Biochemist: The target is a KaiB domain-containing protein from an Acidobacteriota bacterium: MLLRRILRLVHPRPAVGKTRIELVLYVSAASSHTATARRNCEALLARFDQRRVRFEVCDISRHPDRAESDGICFTPVLMKKRPLPRAYVIGDLSNTAALMDLLVSCGVDPLR

The starting binder is a nanobody, numbered sequentially along its chain: DVQLVESGGGLVNPGGSLRLSCAASGRTSSSDDYGWFRQAPGKEREFVVAISGGGLINDAVSLEGRFTISRDNAKNTVYLQINSLRPEDTAVYYCASSSDLPISRREDPNAYDYWGQGTLVTVSS

Predicted starting complex, target first:
């Protein structure tokens, strides 16, 4: 029953002609919205082909230099850093419309 | 057709803050995209920040996060919060709108169908 692992070994190809998108969710340990934002973001991303998405979470209280270099004035913020132009959504992602718009606009296919 | 009216411009000191409003009327939709642009004397119109109908925001990285857009669909109004004002922020600020702009076109002033008359922001010494 691990035919899925054999098929993975036979068909390990990157998306030809499509680039991965780079998403960073900026959060703060002081924010009560952090857990909600992470949960909502991960739940939505699970419905899309994550081989097209490079996702990380950045706690700006632990990485203030990244917050300054990326111009982060709010948390939580979900930011697409690549491909340019950059785009972001402020808030806990309880409304999923912006993240859906982002993923579809970048050609990230939903899972069936 | 859509009509856009900006307000809230004025004279402010460096380091100050200002909030601009863009009231939209006519054939509007909560799915419309809005952008803020500015034009300083003798310069081309410059992208500042945009927001999609779903809330996705694009901003000009050169402005260092000092410009924040928001929208209130119940009031059919879009806002621009300008912080840490500098003399080089002196410009006429324009609100623009269009529908169904792909993310790659939201920074392009030529992609927007409707424009307000602008509101002047002057940052003194």

How does it sit?

Structural biologist: The structures and all changes in binding are predictions, not measurements. In CDR2, I57 forms a backbone hydrogen bond with the target's strand at Y88, L56 rests against target A87, Y88 and L102, and N58 and D59 engage target R86. From CDR3, I103 and R106 reach a target helix, where R106 forms a salt bridge with D101.

Biochemist: Is G54→W + S104→D likely to make the binder stickier?

Structural biologist: Yes, likely far stickier, so it becomes the template. In CDR2, glycine only grazes target A97 and A98, whereas tryptophan lies against A97 and D101 and makes a backbone hydrogen bond with A98. D104, in CDR3, just brushes target P85, and N58 loses its hydrogen bond. Covering the helix plausibly helps, but neither substitution is tested alone.

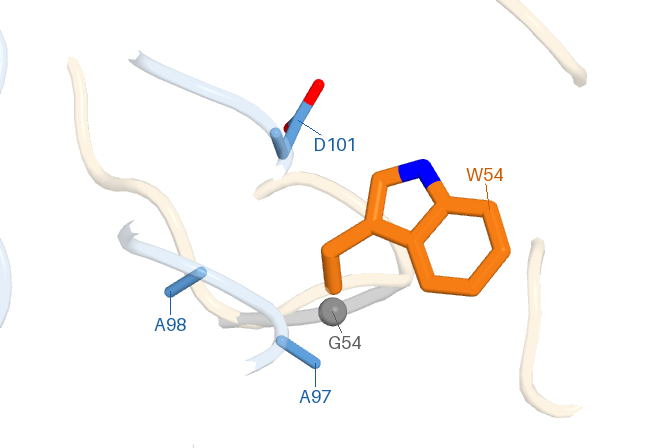
G54→W near target A97, A98 and D101, with the old binder overlaid on the new pose; close-ups show old side chains gray, new ones orange and target residues blue. Here and below, any dashes link polar atoms that lie close in one sampled model; the discussion ignores those that don't recur across predictions.

Biochemist: Evaluate L56→F + I103→V: better, worse or equivalent?

Structural biologist: A worse binder, by prediction. Phenylalanine adds target V89, A98 and L99 to leucine's contacts, and valine trades S105 for K80 and L102. But the pose shifts, and binder S52 and W54 lose their hydrogen bonds to the helix, perhaps outweighing the new contacts.

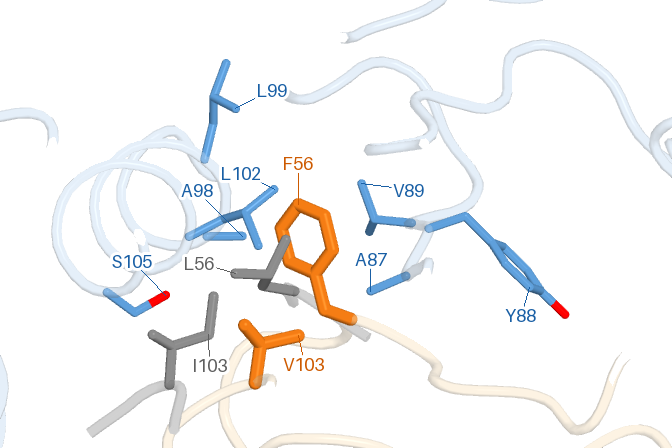
L56→F + I103→V among target Y88, V89, L102 and S105.

Biochemist: If the binder carried E107→L + D113→R, would binding get stronger?

Structural biologist: Yes, it is predicted to, and both CDR3 substitutions carry forward. Glutamate skims target P85 and R86, while leucine settles on P85, a suitably nonpolar partner. N58 regains its hydrogen bond. Position 113 makes no lasting contact either way, and the credit cannot be divided.

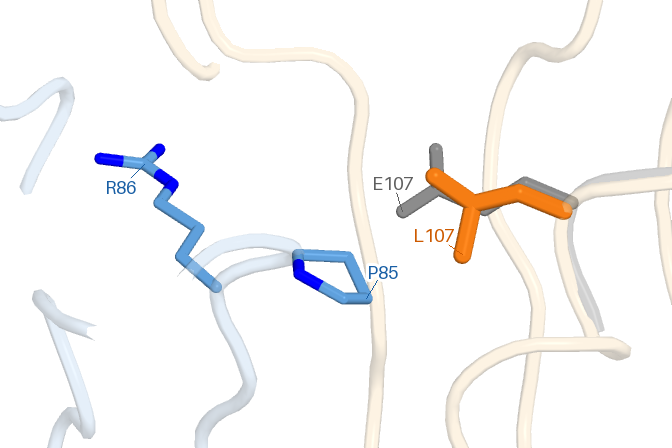
E107→L beside target P85 and R86.

Biochemist: Does W54→P favour binding or disfavour it?

Structural biologist: The prediction favours it, and proline joins the template. It keeps tryptophan's contacts with target A97 and D101 but, lacking an amide hydrogen, drops the bond to A98. The contacts don't explain the gain; proline may stiffen the loop.

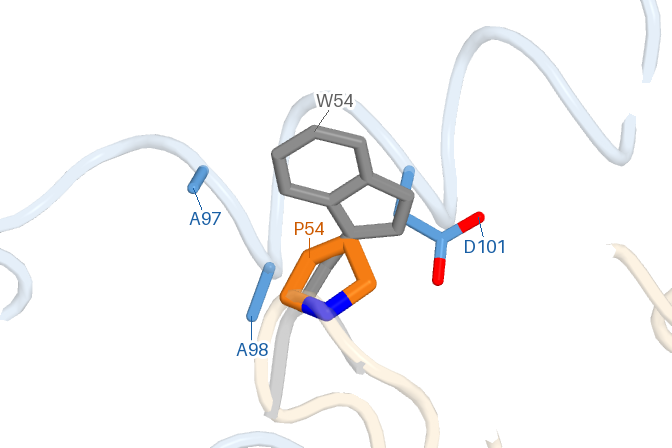
W54→P beside target A97, A98 and D101.

Biochemist: Is S52→Y + I57→L likely to make it stickier?

Structural biologist: No, likely far less sticky, with no reliable pose to inspect. In the template, S52 hydrogen-bonds to target D101, and I57 lies along Y88 and I90. Tyrosine might crowd the helix or leucine unsettle the strand pairing.

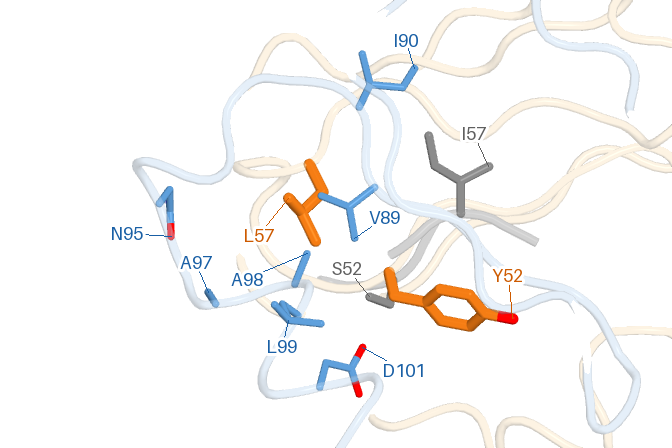
S52→Y + I57→L laid onto the template's pose, near target I90, A98 and D101.

Biochemist: How does L56→F rate alone?

Structural biologist: A far worse binder is predicted, and its placement is uncertain. Leucine sits between target A87 and Y88 on the strand and D101 and L102 on the helix. An aromatic ring is probably too bulky there.

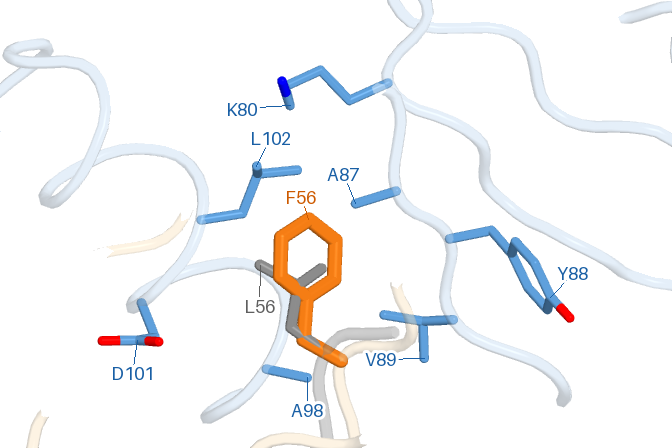
L56→F among target A87, Y88, D101 and L102.

Biochemist: With L56→A, would binding get stronger?

Structural biologist: No, predicted binding stays about the same, so leucine remains. Alanine makes only light contacts, but binder I103 picks up target A87 and L102, and P54 gains a backbone hydrogen bond to N95. These neighbours may compensate.

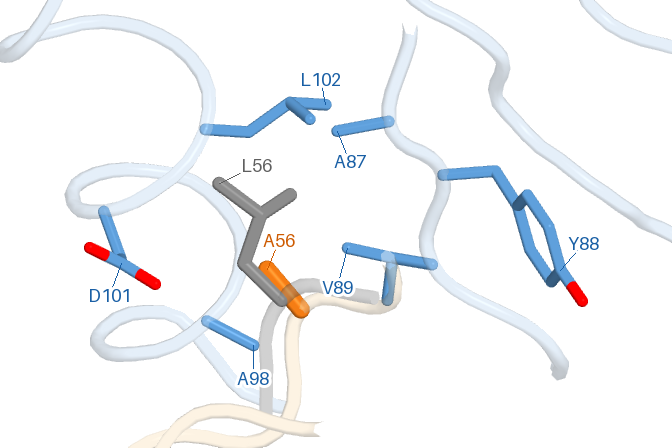
L56→A among target A87, Y88, V89 and L102.

Biochemist: Does R106→K favour binding?

Structural biologist: It is predicted to disfavour it. Lysine keeps the charge but loses the salt bridge to target D101, and binder S52 and P54 also let go of D101. Arginine's longer reach and multiple hydrogen-bond donors seem to matter.

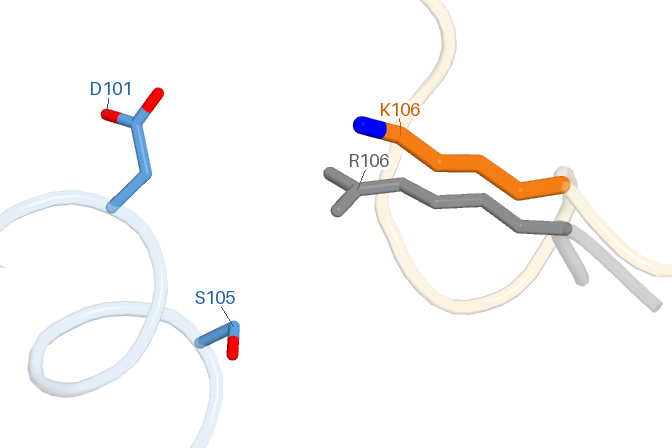
R106→K near target D101 and S105.

Biochemist: Is G55→R + R106→N likely to be stickier?

Structural biologist: No, likely much less sticky, and no dependable pose emerges. G55, in CDR2, lies close to target Y88 and A98, where arginine may not fit, and asparagine cannot form a salt bridge with D101. Either could be responsible.

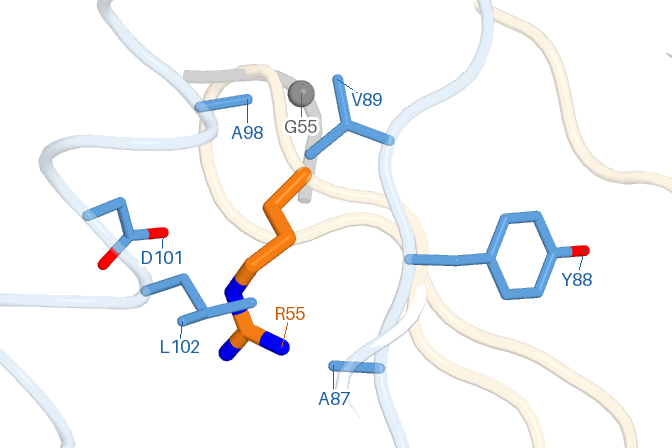
G55→R laid onto the template's pose, near target Y88, A98 and D101.

Biochemist: Evaluate L56→K.

Structural biologist: Far worse in the prediction, which finds no convincing pose. Although target D101 is nearby, leucine's site beside A87 and L102 is largely nonpolar, and burying a charge there is probably costly.

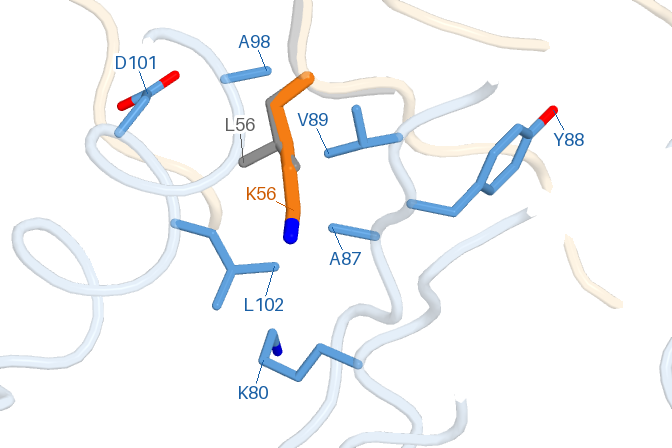
L56→K laid onto the template's pose, among target A87, Y88, D101 and L102.

Biochemist: Would N58→Y strengthen binding?

Structural biologist: Yes, modelled binding gets stronger, making this the template. Asparagine's hydrogen bond to the target's R86 backbone gives way to a ring resting on P85 and A87, nonpolar residues that plausibly suit it. Binder P54 also bonds to target N95, and I103 reaches V104.

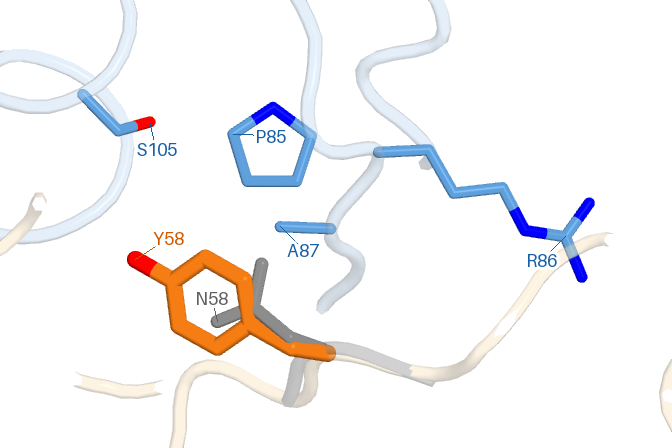
N58→Y beside target P85, R86 and A87.

Biochemist: Does P54→L favour binding or disfavour it?

Structural biologist: Neither, the prediction suggests, so proline stays. Leucine keeps target A97 and D101, adds R5, and exchanges the backbone bond to N95 for one to A98. Different side chains can apparently cover this patch.

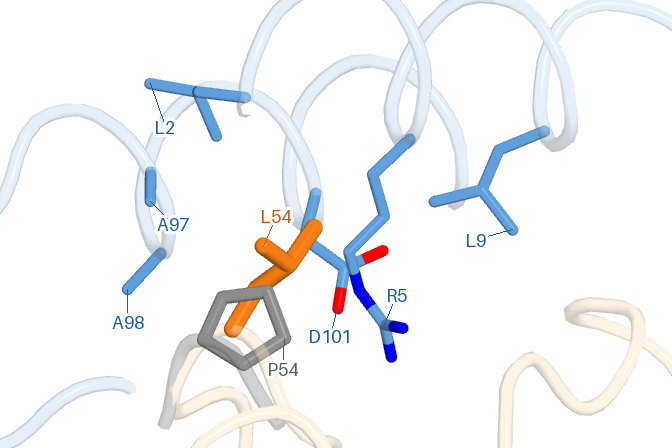
L54 from P54→L near target R5, A97 and D101, with the old binder overlaid on the new pose.

Biochemist: Is L56→D likely to make it stickier?

Structural biologist: No, likely far less sticky, without a trustworthy pose. Aspartate would bring a charge to leucine's nonpolar surroundings, and target D101 may also repel it.

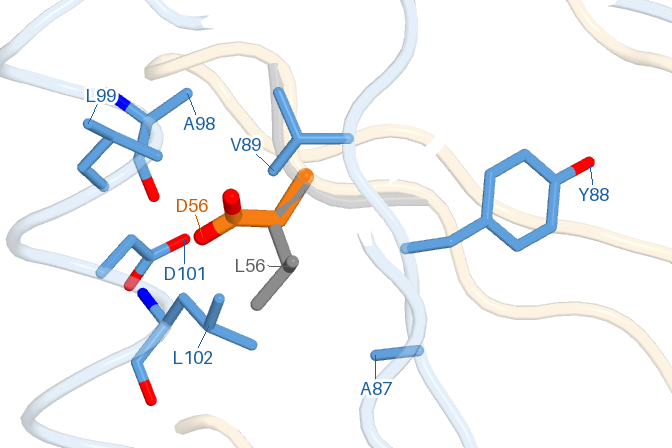
L56→D laid onto the template's pose, among target Y88, D101 and L102.

Biochemist: Is G55→S better, worse or equivalent?

Structural biologist: Far worse, as computed. Like glycine, serine only brushes target Y88 and A98, now with V89 too. Yet binder S52 and P54 lose their hydrogen bonds, and P54 leaves A97. The loop may need glycine's tiny size or backbone freedom.

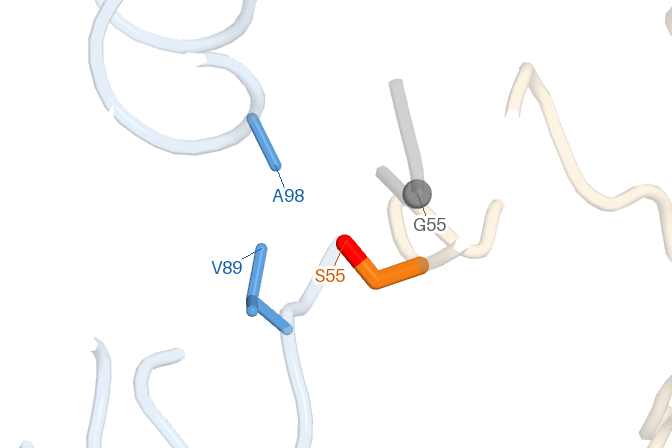
G55→S beside target V89 and A98.

Biochemist: If it carried I103→T, would binding get stronger?

Structural biologist: No, it is expected to stay about the same, and isoleucine is kept. Threonine, likewise branched, touches the same target residues, V104 and S105, so this spot seems to tolerate some polarity.

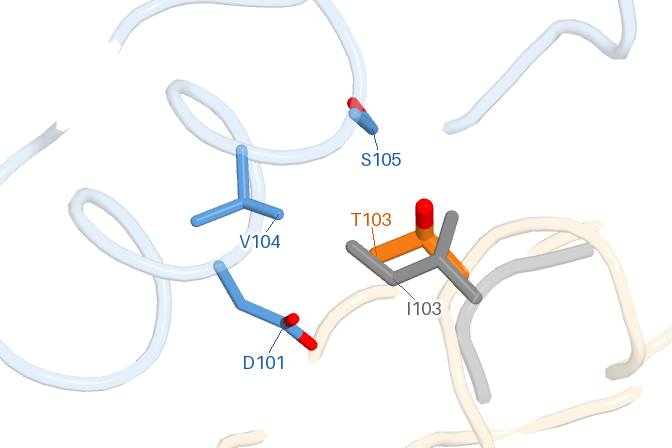
I103→T near target D101, V104 and S105.

Biochemist: Does P54→A + L56→I favour binding?

Structural biologist: The prediction strongly disfavours it. Alanine gives up proline's hold on target A97 and D101, while isoleucine keeps L102 but trades A87, Y88 and D101 for V89 and A98. Binder S52, Y58 and framework T68 lose contacts too. The blame cannot be assigned to one substitution.

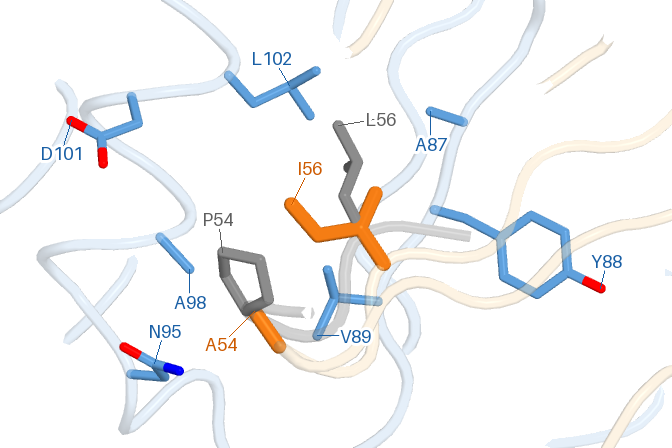
P54→A + L56→I among target Y88, N95, A98 and L102.

Biochemist: Which design is best overall?

Structural biologist: The one carrying G54→P + N58→Y + S104→D + E107→L + D113→R, predicted to bind far better than the start, with a confidently modelled interface: DVQLVESGGGLVNPGGSLRLSCAASGRTSSSDDYGWFRQAPGKEREFVVAISGPGLIYDAVSLEGRFTISRDNAKNTVYLQINSLRPEDTAVYYCASSSDLPIDRRLDPNAYRYWGQGTLVTVSS

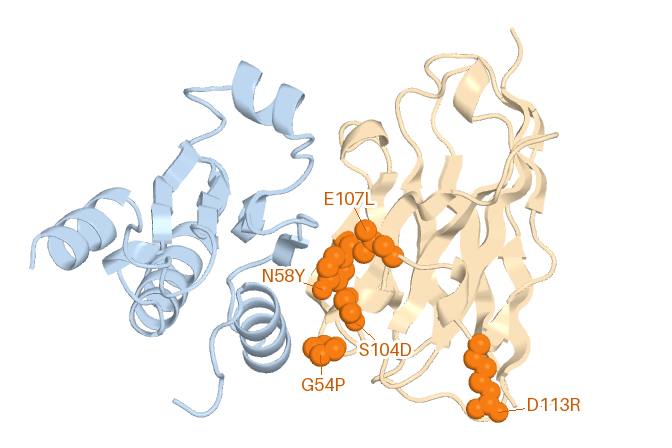
The whole final complex, with the target pale blue, the binder pale orange and side chains that differ from the start as orange spheres.

Biochemist: What does this target want from a binder?

Structural biologist: The predictions favour a CDR2 that spans strand and helix. I57 pairs with the backbone of target Y88, proline or leucine at 54 covers A97 and D101, glycine occupies 55, and leucine or alanine sits at 56. Target D101 is best served by S52's hydroxyl and an arginine at 106. Target P85 takes tyrosine at 58, with L107 alongside, while binder D59 and V61 meet R86 and T68 meets F74. Position 103 accepts isoleucine or threonine. The predictions argue against phenylalanine or a charge at 56, even a small side chain at 55, and lysine at 106.